# Designing a minibinder against the selenoprotein T homolog CG3887

The target was the thioredoxin reductase-like selenoprotein T homolog CG3887 of Drosophila melanogaster.

Target sequence: EGEKEIPVTKFGQNIAPTMTFLYCYSCGYRKAFEDYVGLLGEKYPQIQVNGGNYDPPGLNYYLSKMIFALKIIIIVSVVSAVSPFTFLGLNTPSWWSHMQANKIYACMMIFFLGNMLEAQLISSGAFEITLNDVPVWSKLQTGRFPSPEVLFQIIDNHLQFTEKVQENPDFVK

Starting binder sequence: QPPPGSLEDKILKLNKRLEELEEENKGGFHSKFFQEYFRKNLAFFYHFFILGDPKAALAAFLA

Predicted structure:
Amino acid sequence: EGEKEIPVTKFGQNIAPTMTFLYCYSCGYRKAFEDYVGLLGEKYPQIQVNGGNYDPPGLNYYLSKMIFALKIIIIVSVVSAVSPFTFLGLNTPSWWSHMQANKIYACMMIFFLGNMLEAQLISSGAFEITLNDVPVWSKLQTGRFPSPEVLFQIIDNHLQFTEKVQENPDFVK
Amino acid sequence: QPPPGSLEDKILKLNKRLEELEEENKGGFHSKFFQEYFRKNLAFFYHFFILGDPKAALAAFLA
């Protein structure tokens, strides 16, 4: 688990093609990935299938954590009526009193907007497929998942090409 | 209907799941509809709670 390196055989050959799925773990694509794996394992047992998270840009991850922390700090401050500005020695801004006048609404909106922004930063919507390190499908570019039929065609084309390249050593009969 | 556990059954289940996911992605976090809805709610929050102007908040949300 946590495989960041591409598997490499000790013999240095691509005898078994490897199909890698990089998808957005937070987007709810895990069950679809598992369905693809089951389907590929039945139809193409010779192919190794790997799965992994498509990492969003590192900045978005840290921004989402900052927003979560700020959301919690502001909500706790509004509910407790304790001004963080007073602790810092700053004047209490007028918008703070507007939020204190409507605590329930303010907390609900902060929670709602914070959650939406966090989800926006983390969710890439990616479903990226590579076959032997060659990109064969990109949901980020196409906007669609590959149908199983299209995926089968991609694999069949690759197997036919690979078979032609390696035909001489193994097809003596 | 194909037999349970067959390859055709697995293909049908995957296609159905993909259709469901694509319906959810029409309202996904990166869609134009979601972005506009988020922007309107953020503008409402800013005008209502930060500036304290309910009329401006309503106008910003309806724009």
């Amino acid at each position: 688990e946590g495989e960041k390196e591409i598997p490499v055989t000790k013999f240095g050959q691509n005898i078994a093609p490897t199909m890698t799925f990089l998808y957005c773990y937070s987007c709810g694509y895990r069950k679809a990935f598992e369905d693809y794996v089951g389907l590929l394992g039945e139809k193409y047992p010779q192919i190794q299938v790997n799965g992994g998270n498509y990492d969003p840009p590192g900045l978005n991850y840290y921004l989402s954590k900052m927003i979560f922390a700020l959301k919690i700090i502001i909500i706790v401050s509004v509910v407790s009526a304790v001004s963080p500005f007073t602790f810092l020695g700053l004047n209490t801004p007028s918008w703070w009193s507007h939020m204190q006048a409507n605590k329930i609404y303010a907390c609900m909106m902060i929670f709602f907007l914070g959650n939406m922004l966090e989800a926006q930063l983390i969710s890439s919507g990616a479903f990226e497929i590579t076959l032997n390190d060659v990109p064969v499908w990109s949901k980020l570019q196409t906007g669609r998942f590959p149908s199983p039929e299209v995926l089968f065609q991609i694999i069949d084309n690759h197997l036919q090409f690979t078979e032609k390249v390696q035909e001489n050593p193994d097809f003596v009969k | 209907q194909p037999p349970p556990g067959s390859l055709e059954d697995k293909i049908l289940k995957l296609n159905k799941r993909l259709e469901e996911l694509e319906e959810e992605n029409k309202g996904g976090f990166h869609s134009k509809f979601f972005q506009e809805y988020f922007r309107k709610n953020l503008a409402f929050f800013y005008h209502f709670f930060i500036l304290g102007d309910p009329k401006a908040a309503l106008a910003a949300f309806l724009a």

Every structure and binding outcome described here was computed, not measured.

## 1. Phenylalanine 45 to valine

Phe45, in the binder's second helix, lay against the target's Met109, Ile110 and Leu113. With valine swapped in, the binder ended up with about the same predicted binding as the parent, meaning the best design so far, here the starting sequence.

The variant could not be placed on the target with confidence, so its contacts were unknown. Shrinking this hydrophobic side chain brought no evident advantage, and the parent was kept.

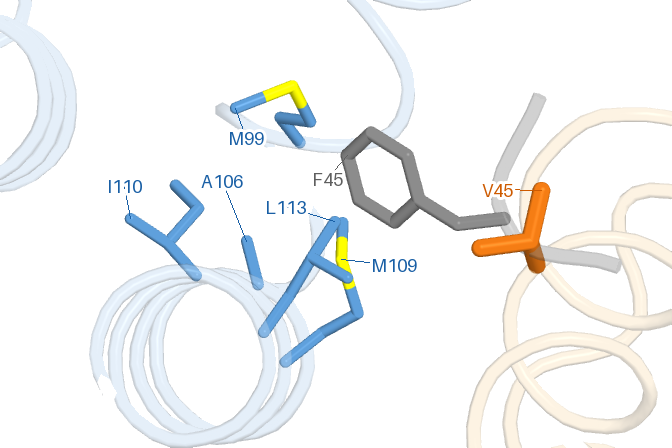
Phenylalanine 45 to valine, with the old side chain in gray, the new one in orange, and target residues including Met109, Ile110 and Leu113 in blue. Throughout, dashed lines are the polar contacts of just the one model drawn; the text counts only contacts that most of the models share.

## 2. Phenylalanine 34 to arginine and tyrosine 37 to leucine

In the same helix, Phe34 rested on the target's Met116, while Tyr37 grazed the target's Phe112 and Met116. When binding was modelled for the double variant, it bound about as strongly as the parent.

No reliable arrangement emerged to show how the loss of both aromatic rings was accommodated. Neither substitution was retained.

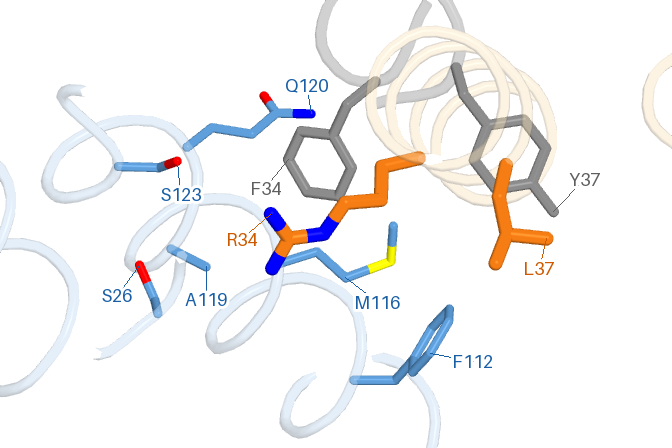
Phenylalanine 34 to arginine and tyrosine 37 to leucine, with the target's Phe112, Met116 and Gln120.

## 3. Leucine 7 to glutamate

Leu7, in the binder's first helix, touched the target's Leu39 and Glu42. Bearing glutamate there, the binder was predicted to bind with roughly unchanged strength.

An acid beside the target's Glu42 would ordinarily risk repulsion, but the placement was too uncertain to say whether the charges met. Leucine stayed.

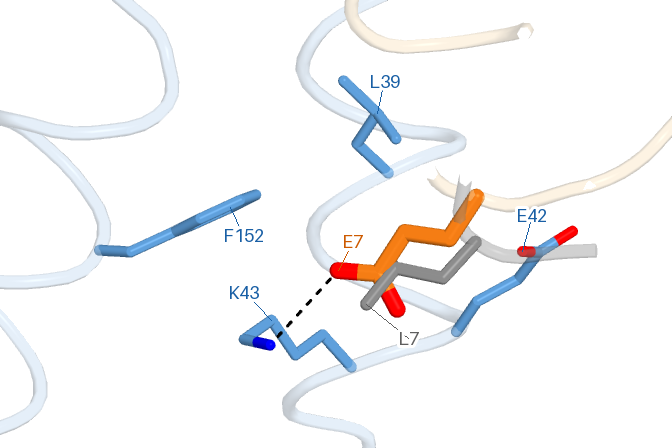
Leucine 7 to glutamate, with the target's Leu39, Glu42, Lys43 and Phe152.

## 4. Phenylalanine 29 to tyrosine and isoleucine 50 to tyrosine

The binder's loop residue Phe29 contacted the target's Ala119 and Gln120, its backbone hydrogen-bonding to the latter. Ile50, in the second helix, leaned on the target's Trp95. With both tyrosines engineered in, the target was predicted to find the binder an essentially unchanged partner.

Neither new hydroxyl could be located reliably, and the starting design remained the parent.

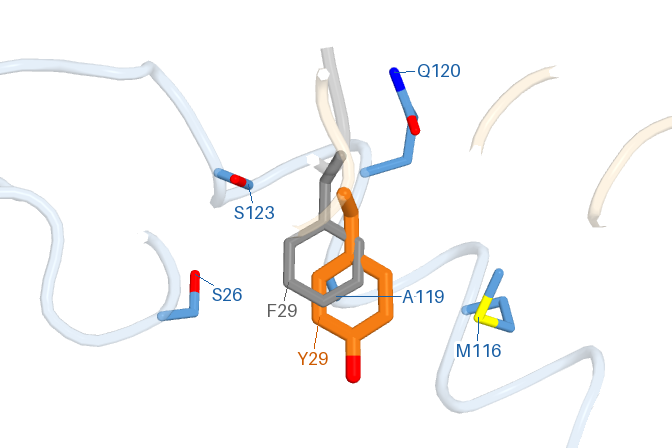
Phenylalanine 29 to tyrosine, with the target's Ala119, Gln120 and Ser123.

## 5. Phenylalanine 38 to arginine and phenylalanine 61 to tyrosine

Phe38, in the binder's second helix, covered the target's Leu113, Met116 and Leu117. Phe61, in the third helix, had no lasting contact with the target. Swapping in arginine and tyrosine left a slightly stronger predicted binder, which became the parent.

Arg38 held on to only the target's Met116, while Tyr61 reached the target's Phe112. The binder's Phe34, Tyr37 and Asn41 gained packing against the target's Ser123, Met116 and Leu113, respectively. Meanwhile the binder's loop lost its contact with target Ala119 and its hydrogen bonds to target Gln120 and Ser123. Better helix packing may have narrowly outweighed the loop's losses, though neither substitution could be credited alone.

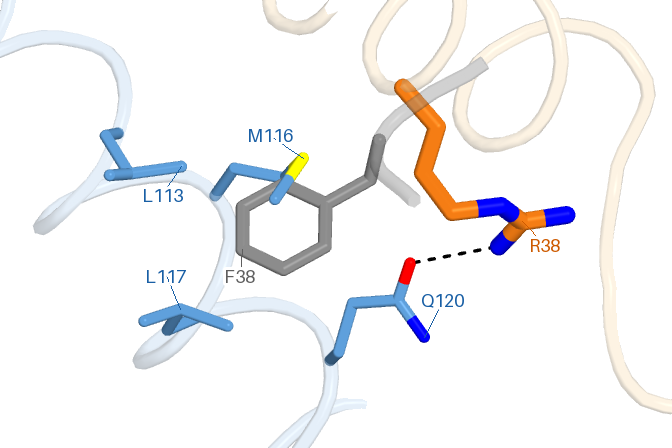
Phenylalanine 38 to arginine, with the target's Leu113, Met116, Leu117 and Gln120.

## 6. Leucine 12 to glutamate and leucine 51 to valine

Neither Leu12, in the binder's first helix, nor Leu51, in its second, consistently touched the target. Assessed for binding, the variant was predicted to bind more strongly than the parent, and both substitutions were carried forward.

Glu12 and Val51 made no steady contact either, so the interface did not explain the gain. An indirect effect on how the binder's helices sat together was one possibility.

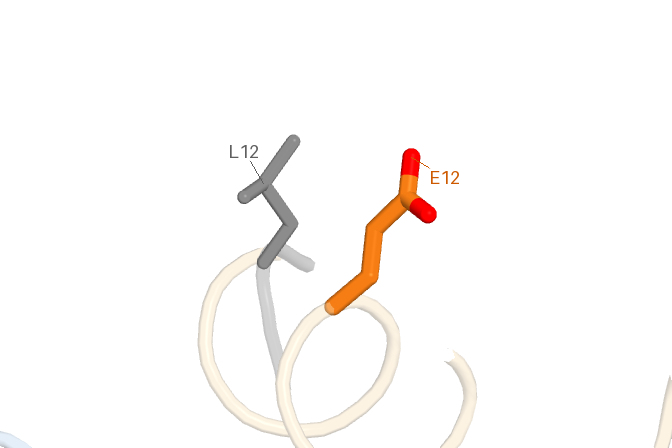
Leucine 12 to glutamate, with no target residue near enough to draw.

## 7. Phenylalanine 45 to valine

In the new parent, Phe45 only brushed the target's Met109. Bearing valine, this binder was predicted to bind far less strongly, and the substitution was dropped.

There was no trustworthy bound structure, and so light a contact hardly explained the loss. The same substitution had been neutral in variant 1. Perhaps the ring supported an arrangement that the improved parent relied on, or the starting design simply had less to lose.

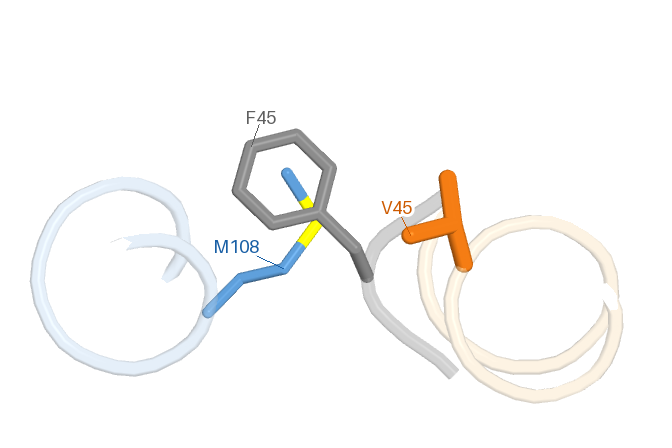
Phenylalanine 45 to valine, with the parent overlaid on the variant's pose and the target's Met108 drawn.

## 8. Leucine 7 to isoleucine and asparagine 41 to leucine

The binder's Leu7 now touched the target's Leu39 and Lys43. Its Asn41, in the second helix, nestled among the target's Phe112, Leu113 and Met116 and hydrogen-bonded to the backbone of that leucine. With both substitutions built in, the target was expected to find a far looser partner, so neither was kept.

The new contacts were unresolved. Leucine might seem suited to such oily surroundings, but its side chain cannot make asparagine's hydrogen bond. That was a plausible cause, although Ile7 could also have contributed.

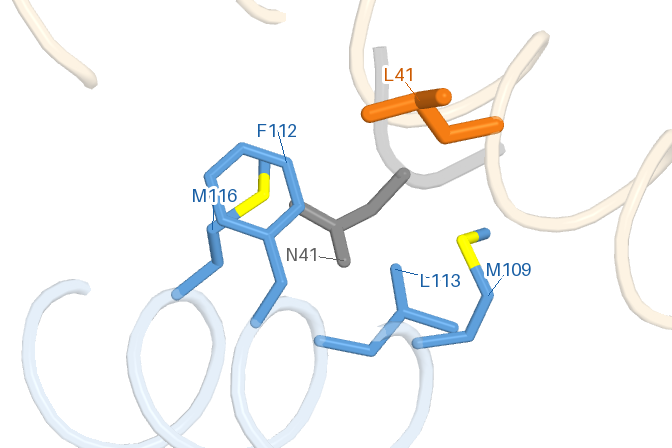
Asparagine 41 to leucine, with the target's Met109, Phe112, Leu113 and Met116.

## 9. Tyrosine 61 to leucine

The binder's Tyr61 rested against the target's Phe112. With leucine swapped in, the binder ended up far weaker in the prediction, and tyrosine stayed.

Although the variant found no convincing position, this single substitution showed that residue 61 mattered to the parent. Leucine probably lacked the reach and flat face needed to meet the target's aromatic ring. The original phenylalanine had not held that contact either, so a ring alone might not suffice.

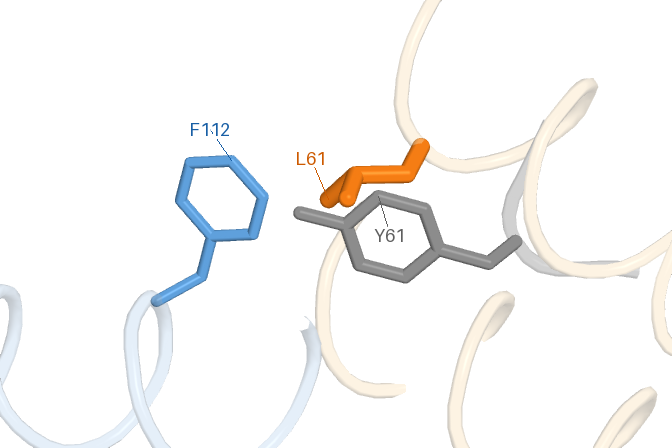
Tyrosine 61 to leucine near the target's Phe112, with the parent superimposed on the variant's pose.

## 10. Leucine 7 to glutamate and leucine 58 to arginine

The binder's Leu7 met the target's Leu39 and Lys43, and its third-helix Leu58 met the target's Tyr105 and Met108. When binding was computed for this variant, it bound less strongly than the parent and was set aside.

Where the new side chains went was uncertain. Since Glu7 alone had been neutral in variant 3, suspicion fell on placing Arg58 against a hydrophobic patch, but that earlier comparison involved a different parent.

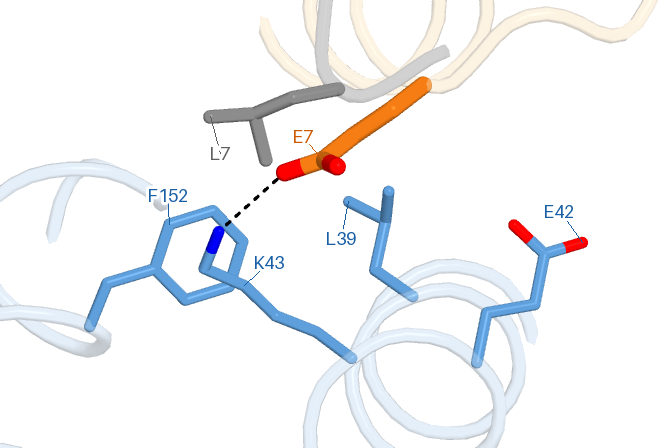
Leucine 7 to glutamate, shown with target residues Leu39, Glu42, Lys43 and Phe152.

## 11. Phenylalanine 29 to serine

In the parent's loop, Phe29 made only glancing contact with the target's Gln120. Bearing serine instead, the binder was predicted to bind much less strongly, and phenylalanine was retained.

No dependable complex resulted, and the old contact did not account for so large an effect. A bulky ring may have helped organize the loop, which would also fit the tolerance of tyrosine in variant 4.

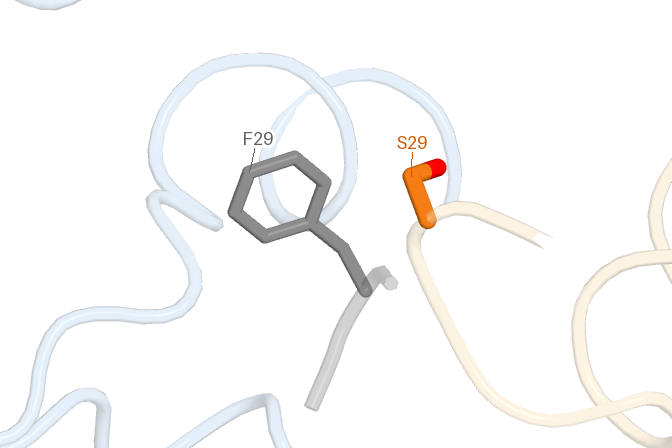
Phenylalanine 29 to serine, with the parent overlaid on the variant's pose and no target residue close enough to draw.

## 12. Leucine 7 to isoleucine and phenylalanine 34 to glutamine

The binder's Leu7 lay against the target's Leu39 and Lys43, while its Phe34 spanned the target's Ala119, Gln120 and Ser123. Once isoleucine and glutamine were engineered in, the target had a far looser predicted partner, and the parent stood.

The variant's placement was unreliable. Glutamine may have been a poor replacement for the broad ring, but isoleucine, which branches close to the backbone, had also been present in variant 8 and could not be cleared.

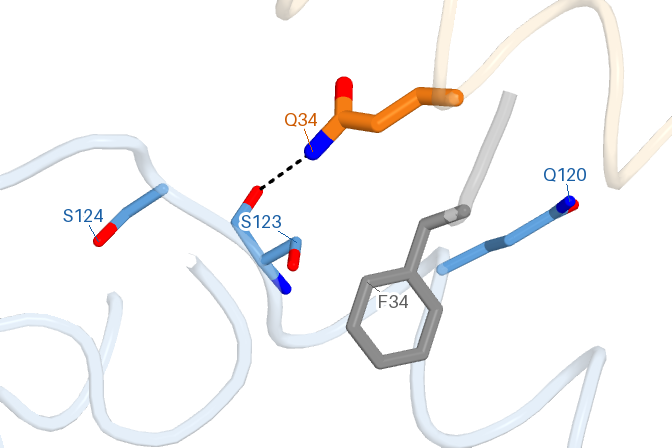
Phenylalanine 34 to glutamine near the target's Gln120, Ser123 and Ser124, with the parent laid over the variant's pose.

## 13. Arginine 38 to glutamine

The binder's Arg38 lay along the target's Met116. Swapping in glutamine produced a far weaker predicted binder, so arginine remained.

Glutamine's contacts could not be established. It is polar but shorter and uncharged, which suggested that the parent depended on arginine's length, its charge or both.

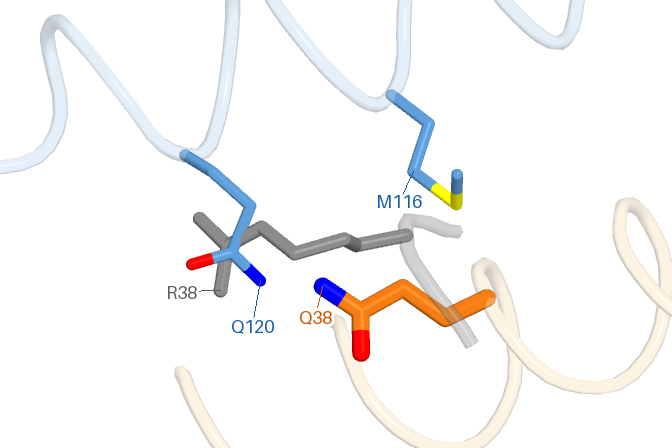
Arginine 38 to glutamine, with the target's Met116 and Gln120.

## 14. Phenylalanine 34 to methionine

The binder's Phe34, seated on the target's Ala119, Gln120 and Ser123, was this time changed alone. In the computed assessment, the methionine variant bound far less strongly than the parent and was discarded.

No clear binding geometry emerged, but hydrophobicity alone seemed insufficient. The rigid ring probably mattered once it had settled on this patch. In the starting design, which tolerated its loss in variant 2, it had rested on the target's Met116 instead.

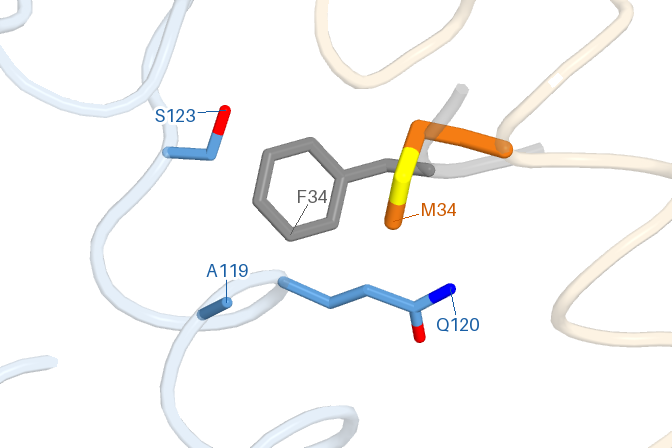
Phenylalanine 34 to methionine, with the target's Ala119, Gln120 and Ser123.

## 15. Lysine 13 to histidine and phenylalanine 48 to tyrosine

Lys13, in the binder's first helix, had no persistent target contact. Phe48, in its second, was surrounded by the target's His98, Met99, Asn102, Tyr105, Ala106 and Met109, with a backbone hydrogen bond to that histidine. Bearing both substitutions, the binder was predicted to bind far less strongly, and neither was adopted.

The new contacts remained undetermined. Tyrosine's hydroxyl may have been hard to bury in this largely nonpolar pocket, though an effect of His13 was not excluded.

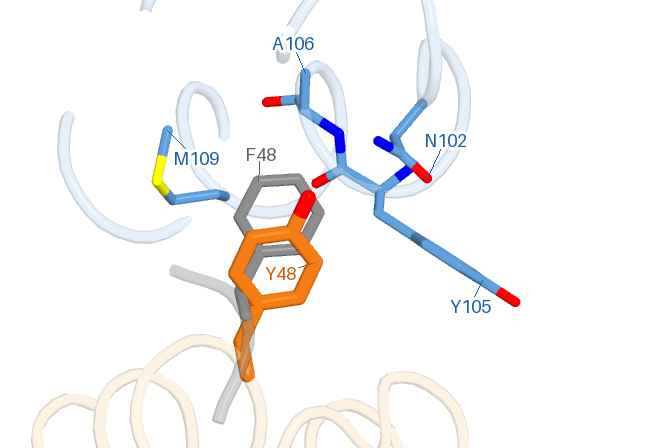
Phenylalanine 48 to tyrosine near the target's Asn102, Tyr105, Ala106 and Met109, with the parent superimposed on the variant's pose.

## 16. Arginine 17 to serine

Arg17, in the binder's first helix, pressed against the target's Lys31 and Ala32 and formed a salt bridge with the target's Asp35. With serine engineered in, the target was predicted to find the binder a tighter partner, and this variant became the parent.

Ser17 only skimmed the target's Asp35, while elsewhere the binder's Arg38 gained a hydrogen bond to the target's Gln120. Removing a bulky positive group beside the target's Lys31 may have eased repulsion and let the binder settle, outweighing the lost salt bridge.

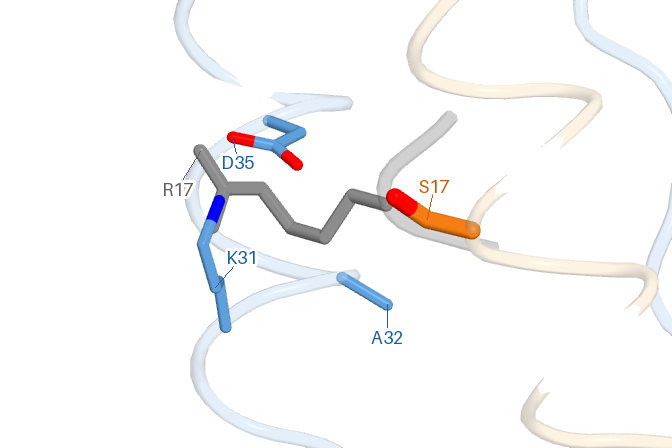
Arginine 17 to serine, with the target's Lys31, Ala32 and Asp35.

## 17. Asparagine 41 to methionine and phenylalanine 48 to leucine

The binder's Asn41 still hydrogen-bonded to the backbone of the target's Leu113, and its Phe48 occupied the pocket around the target's Met99, Tyr105 and Met109. With methionine and leucine swapped in, the binder ended up with far weaker predicted binding, and the parent was kept.

The variant could not be positioned reliably. Losing the hydrogen bond, as in variant 8, or underfilling the pocket could each have been responsible.

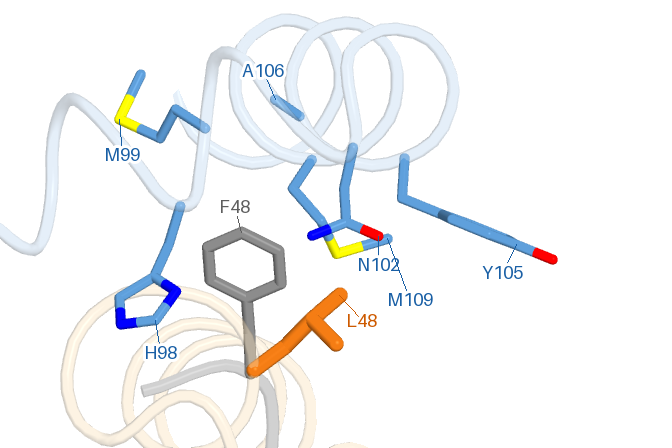
Phenylalanine 48 to leucine, with target residues including His98, Met99, Tyr105 and Met109.

## The best design and what the predictions favored

The best design was variant 16: QPPPGSLEDKIEKLNKSLEELEEENKGGFHSKFFQEYRRKNLAFFYHFFIVGDPKAALAAYLA

It carried leucine 12 to glutamate, arginine 17 to serine, phenylalanine 38 to arginine, leucine 51 to valine and phenylalanine 61 to tyrosine. Its predicted binding was far better than the starting design's, although its interface was modelled with only moderate confidence.

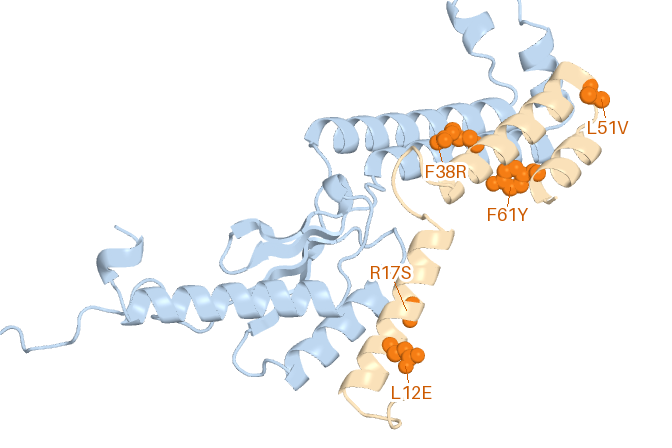
The final complex, with the target pale blue, the binder pale orange and the substituted side chains as orange spheres.

On the binder's first helix, the favored design had a hydrophobic stripe of Leu7, Ile11, Leu14, Leu18 and Leu21 facing the target's Tyr36, Leu39, Phe145 and Pro148. The binder's Lys10 and Glu22 paired with the target's Glu42 and Arg144, respectively. Most of these positions were never varied, but at nearby position 17, small, neutral serine was preferred to arginine.

Elsewhere in the binder, the predictions favored phenylalanine at 34 and long, charged arginine at 38, both by the target's Gln120, and tyrosine at 61 against the target's Phe112. Paired substitutions argued less directly for hydrogen-bonding asparagine at 41, pocket-filling phenylalanine at 48 and nonpolar leucine at 58. The predictions disfavored replacing these aromatic rings with smaller or more flexible side chains, and also trimming the improved binder's Phe29 or Phe45, even though both scarcely touched the target.